Mutating a nanobody against a tetratricopeptide repeat protein

The binder covers a helical surface of a tetratricopeptide repeat protein from Saccharopolyspora shandongensis, where aromatic and aliphatic side chains lie among charged ones. All structures and outcomes here are predictions, with no measured affinities behind them.

Target sequence: MWRETWQRRRRVLGEDHPGTLIAAAHYCRILIRMNRAAQARPLLADVHKRQQKIFGSDNPDVLSTYLSLAVALYRVGKVGRARHVADSVMAGYRRKFGEGADQVRDAEEQLKPILRVKSRPSKRR

Starting nanobody: QVQLVETGGGLVQTGGSLRLSCKASGRISSIFAVGWFRQAPGKERDFVAKILWKSGSTTYADSVKGRFTISRDNASNMVYLLMNNLKPEDTAVYYCAALELPWVRSSDSEYWDYWGQGTQVTVSS

Here is the predicted structure of the unmutated complex.
Amino acid sequence: MWRETWQRRRRVLGEDHPGTLIAAAHYCRILIRMNRAAQARPLLADVHKRQQKIFGSDNPDVLSTYLSLAVALYRVGKVGRARHVADSVMAGYRRKFGEGADQVRDAEEQLKPILRVKSRPSKRR
Amino acid sequence: QVQLVETGGGLVQTGGSLRLSCKASGRISSIFAVGWFRQAPGKERDFVAKILWKSGSTTYADSVKGRFTISRDNASNMVYLLMNNLKPEDTAVYYCAALELPWVRSSDSEYWDYWGQGTQVTVSS
């Protein structure tokens, strides 16, 4: 059970250990699958913040956590924020892997409904 | 909540062909990807191929590119792995697996959600 794996790694390895953060992110993916995105969202935001600080924004695990945060935001009705996060995720995947990479295609497929959300024109701000 | 049943394994000579089948049943509407992994004796489960459930986009391990083809029949919820130009090093138990939520570590068997029983493929010289 990934919740138990996360809690054990937190105790043994510490809260910021890469293995602890990966387990937490995977537990959040299970929460989203169980239709519990509201519970997953704040934990994903925290995991992403910690991972980003340690590994940088374009690290594949960081991008994957950020992608899951976009999905959680969308599921709880924060669609504008979800689109913003999804755009950032796609930019990161393209920088890291290149435009034609399978990882970019997989991410785009995952984010498809979110990427279709109408965004406000950036020039107005 | 997803069941997977493999068929089609067997004994084949080097250079031969074999087609594996995987029948998916249960809550298949939420599946992101179906894939194949293989495990030779004393080794880890290695990624072989995956197909995204909705788009049909495919990904292959380098060791099988050009020889193996993954495909899906929408009407029957079947996934196939056509294996051409088989080599002794392709000998393994082949597992069908399903992934409900996207994961950047999709080549890592630990993060796949559902598994079939496995089917033996033996390639003789």

Numbering runs sequentially along each chain, not by an antibody scheme. Each design is made from, and compared with, the best so far, called the parent sequence.

What happens with K54S in CDR2 and Y111F in CDR3? Computed binding is about the same, and neither mutation is kept. Binder position 54 only grazes target E109 either way. F111 retains the tyrosine's packing against target W2 and H26 and adds I22, suggesting that the hydroxyl matters little.

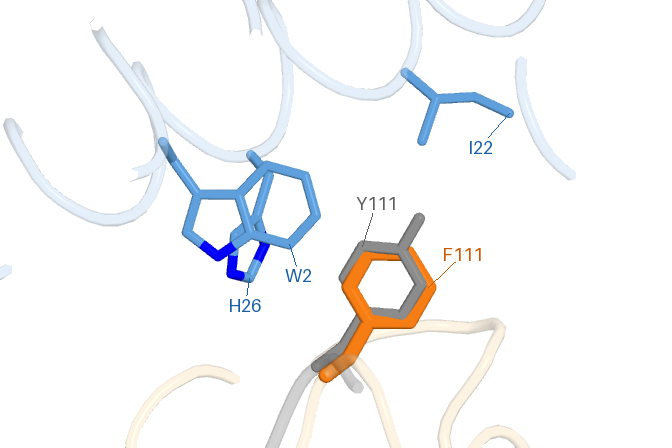
Y111F is shown with target W2, I22 and H26, with the old side chain gray, the new one orange and the target blue. Dashes in these pictures mark polar contacts in a single prediction; only those that persist from model to model count as bonds in the text.

How does S55N in CDR2 fare? It is predicted to diminish binding and is dropped. The serine merely brushes target E109, and the mutant cannot be placed reliably, so the contacts offer no explanation.

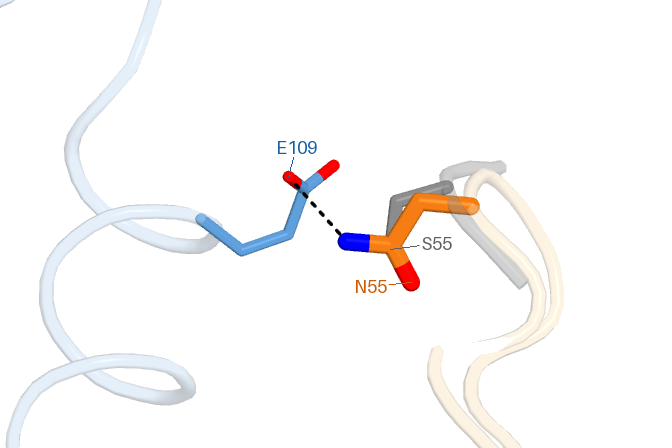
S55N is shown with target E109.

What does V104A in CDR3 do? It is expected to enhance affinity and joins the parent sequence. Valine rests against target P60 and S64, whereas alanine meets P60, Y93 and F97 and forms a backbone hydrogen bond with S64. With these neighbors in the loop, a shorter side chain may let it settle differently.

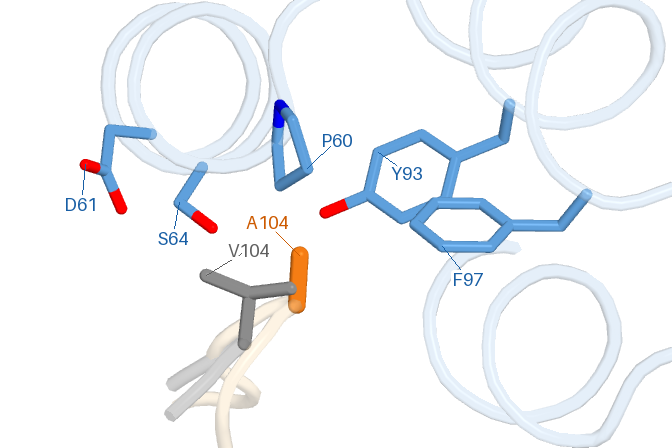
V104A is shown with target P60, S64, Y93 and F97.

What if K54S is paired with W103Y in CDR3? Computed binding goes down, so the parent sequence stands. Binder W103 lies against target A25, H26, R29 and S64. The smaller tyrosine keeps only R29 of these, adding a backbone hydrogen bond to target Q110 as the binder shifts. Binder S54 has no lasting contact. Reduced ring coverage is a plausible cause.

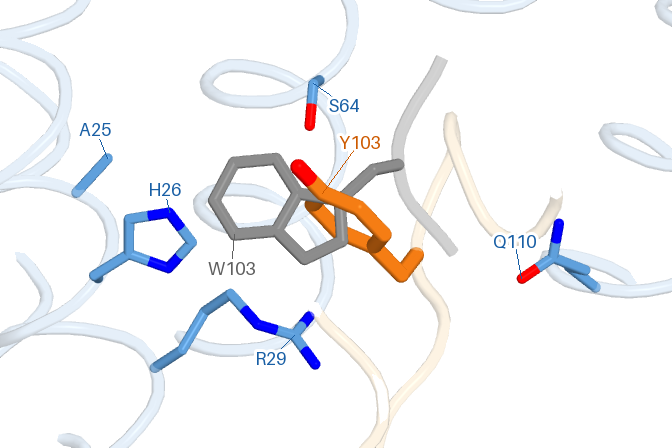
W103Y is shown with target A25, H26, R29, S64 and Q110.

How do W103Y, A104V and R105H work together in CDR3? They are expected to reduce affinity and are discarded. Tyrosine again packs only against target R29, while valine meets target Y93 and A107. Histidine contacts target P60 but gives up the arginine's salt bridge to target D61. Any of these changes could contribute.

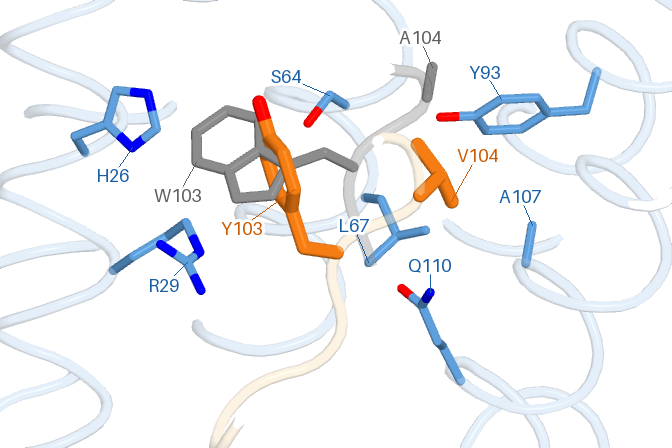
A104V and W103Y are shown with target H26, R29, S64, Y93 and A107.

What follows from T58E and T59N in CDR2? Computed binding goes down sharply, and both threonines stay. In the parent sequence, T58 makes a backbone hydrogen bond with target R105, and T59 hydrogen-bonds to target D102 and R105. The mutant has no dependable modelled position, so disruption of these bonds is only an inference.

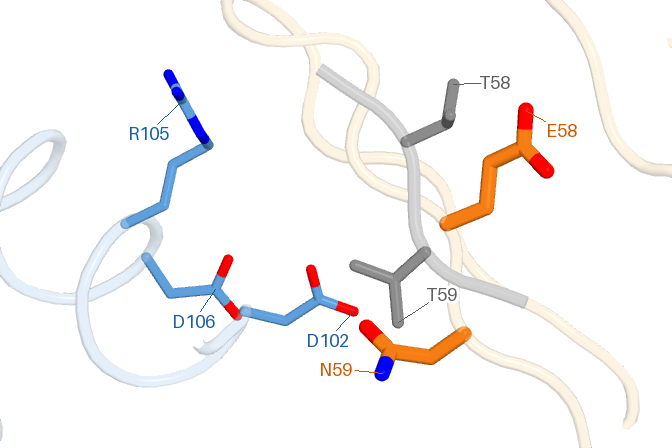
T59N and T58E are shown with target D102, R105 and D106.

What about R27L, T59I and L101F, one in each CDR? The trio is predicted to diminish binding greatly and is rejected. Binder R27 hardly reaches target R33, but binder L101 nestles against target R29, I32 and Q110. Phenylalanine might crowd that site, and isoleucine lacks the hydrogen-bonding hydroxyl of T59, although the new complex is too uncertain to confirm either idea.

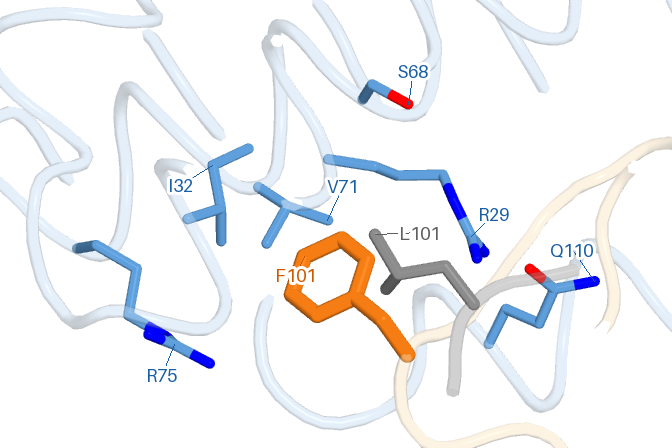
L101F is shown with target R29, I32, S68, V71 and Q110.

Where does combining T58E, W103Y and E110Y lead? Expected affinity is much reduced, and none is retained. Binder E110, in CDR3, only skims target W2, I22 and H26 beforehand, and no trustworthy arrangement emerges afterward. The other two mutations also appear in earlier designs with weaker predicted binding, but never alone.

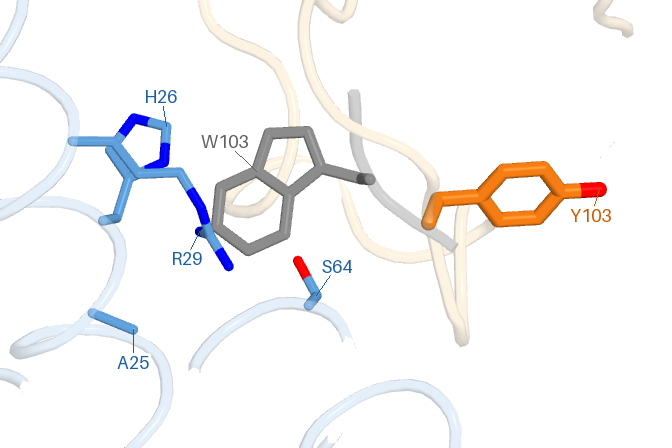
W103Y is shown with target A25, H26, R29 and S64.

What is the effect of S57A in CDR2 with Y114W in CDR3? Predicted binding is essentially unchanged, as the parent sequence stays in place. Alanine lies against target R105 just as serine does. Tryptophan loses the tyrosine's contact with target R33, which suggests that this contact is dispensable or offset elsewhere.

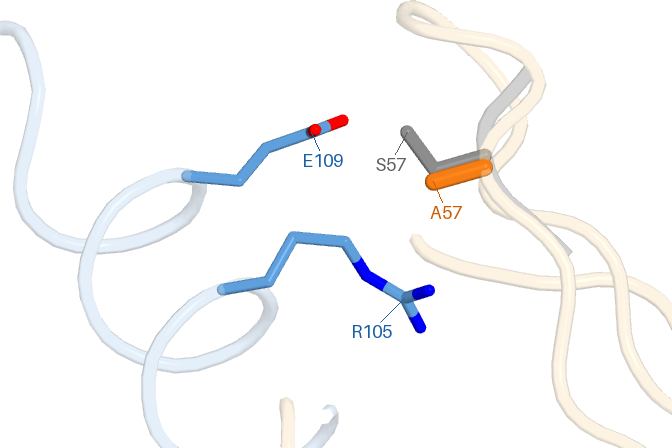
S57A is shown with target R105 and E109.

How does a design with F32L in CDR1 and W103Y and S107R in CDR3 perform? It is predicted to diminish binding and is set aside. Binder F32 spans target D106, E109 and Q110, while leucine reaches only Q110. Y103 trades the tryptophan's packing for a backbone hydrogen bond to that same residue. A new salt bridge from binder R107 to target D102 apparently cannot compensate.

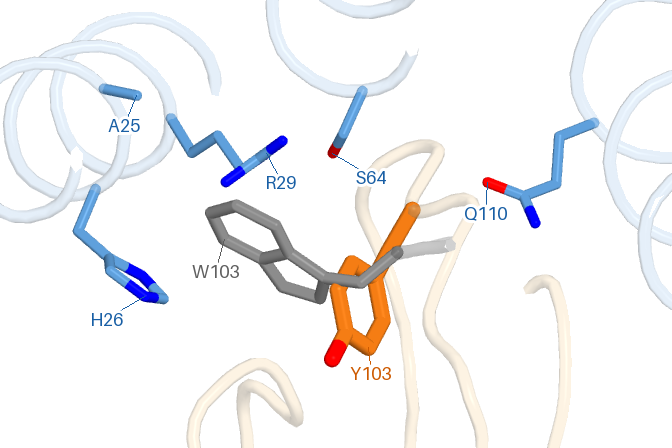
W103Y is shown with target H26, R29, S64 and Q110.

What comes of P102Y and A104I in CDR3? Computed binding goes up substantially, and both enter the parent sequence. Tyrosine keeps the proline's packing against target L67 and Q110, extends to Y93, D106 and A107, and hydrogen-bonds to Y93. Isoleucine touches target P60, S64, F97 and Q103. The larger side chains probably fill this surface more fully, though their contributions cannot be separated.

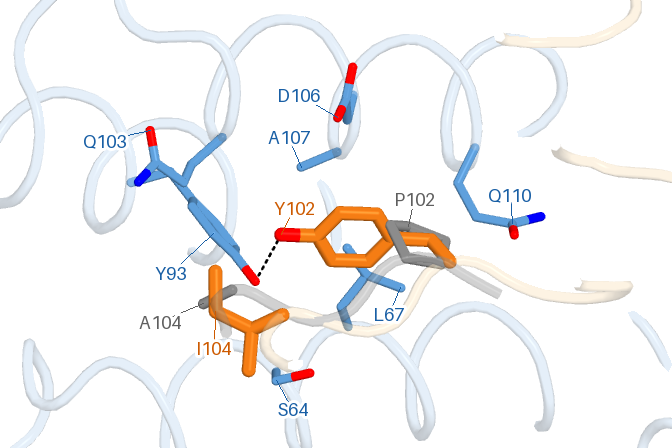
P102Y and A104I are shown with target S64, L67, Y93, Q103, D106, A107 and Q110.

What do Y102F and D113K in CDR3 bring? They are expected to reduce affinity markedly and are not adopted. Phenylalanine preserves the ring's packing but cannot hydrogen-bond to target Y93. Lysine reverses the charge of binder D113, losing its salt bridge to target R33. Either polar loss, or both, may be responsible.

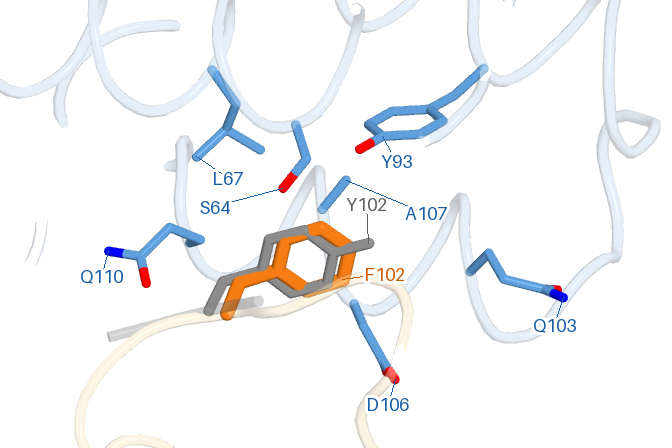
Y102F is shown with target L67, Y93, D106, A107 and Q110.

What if K54S and Y111F return alongside I104V? The combination is predicted to boost binding, and all three are carried forward. Binder S54 still only grazes target E109. V104 gains target Y93 and a backbone hydrogen bond to S64. F111 keeps target H26, loses W2 and I22, and adds a backbone hydrogen bond to R29. The earlier neutral result for K54S with Y111F points toward I104V, but that parent sequence differs.

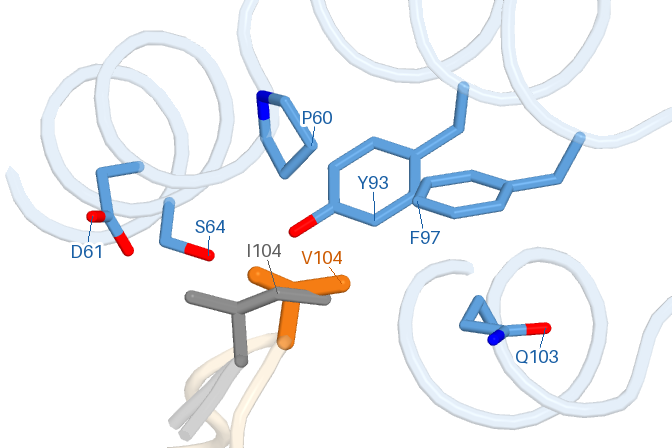
I104V is shown with target P60, S64, Y93, F97 and Q103.

How does CDR3 respond to R105P and E110D? Computed binding goes down steeply, so neither is kept. Binder R105 forms a salt bridge with target D61, and binder E110 now touches target W2 and hydrogen-bonds to H26. Proline removes a charge and restricts the backbone, while aspartate has a shorter reach. With no reliable model of the complex, these remain possible causes only.

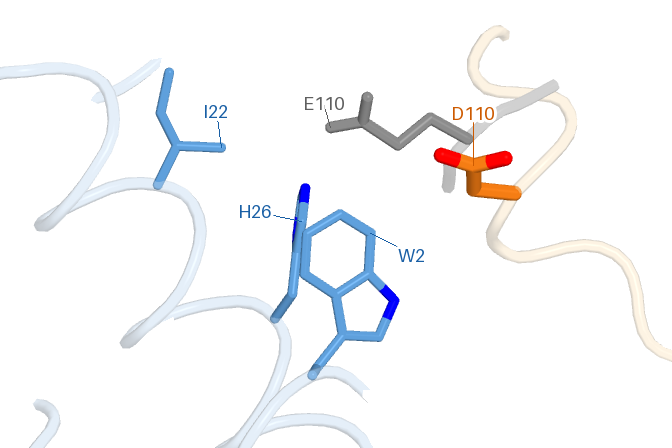
E110D is shown with target W2, I22 and H26.

What results from L52A in CDR2 and F111N in CDR3? The pair is expected to reduce affinity and is left out. Alanine loses the leucine's packing against target D106 and E109. Asparagine still touches target H26 and hydrogen-bonds to it, but binder E110 loses its hold on that histidine. Less nonpolar contact may underlie the decline.

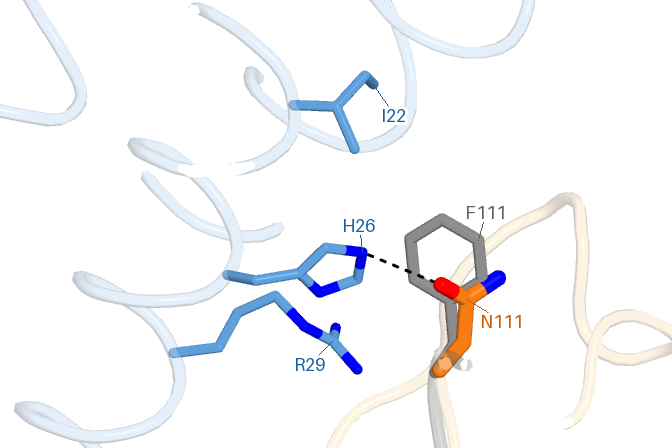
F111N is shown with target I22, H26 and R29.

The best design overall carries K54S, P102Y and Y111F, with position 104 back at its original valine. Its interface is modelled with confidence, and its predicted binding is far better than that of the start.

Final sequence: QVQLVETGGGLVQTGGSLRLSCKASGRISSIFAVGWFRQAPGKERDFVAKILWSSGSTTYADSVKGRFTISRDNASNMVYLLMNNLKPEDTAVYYCAALELYWVRSSDSEFWDYWGQGTQVTVSS

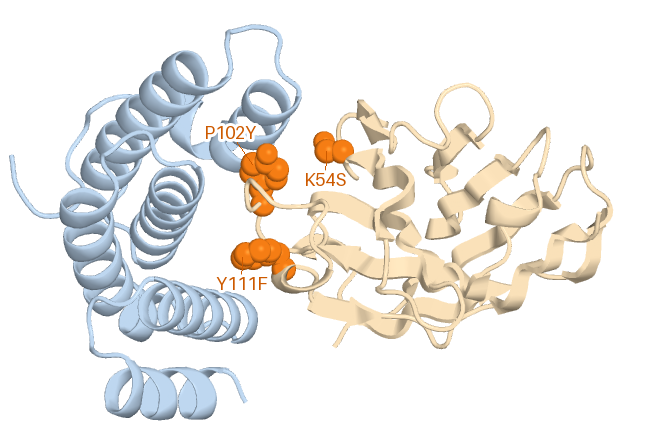
The whole final complex is shown with the target pale blue, the binder pale orange and the side chains that differ from the start as orange spheres.

Against this target, the predictions favor a CDR3 that combines broad packing with polar anchors. They favor binder tyrosine at 102, reaching target Y93, and tryptophan at 103, spanning target R29 and S64. Binder position 104 suits an aliphatic residue whose preferred size seems to depend on its neighbors: alanine beside P102, valine beside Y102. Binder R105 and D113 supply opposite charges to target D61 and R33, while binder E110 and an aromatic residue at 111 meet target H26. Binder F32, L52 and L101 add nonpolar packing, and T58 and T59 add hydrogen bonds.

The predictions disfavor asparagine at binder position 55. They also argue against shrinking the binder's F32, L52 or W103, replacing its paired threonines, or removing either CDR3 salt bridge, though each of those lessons comes from mutations made in combination.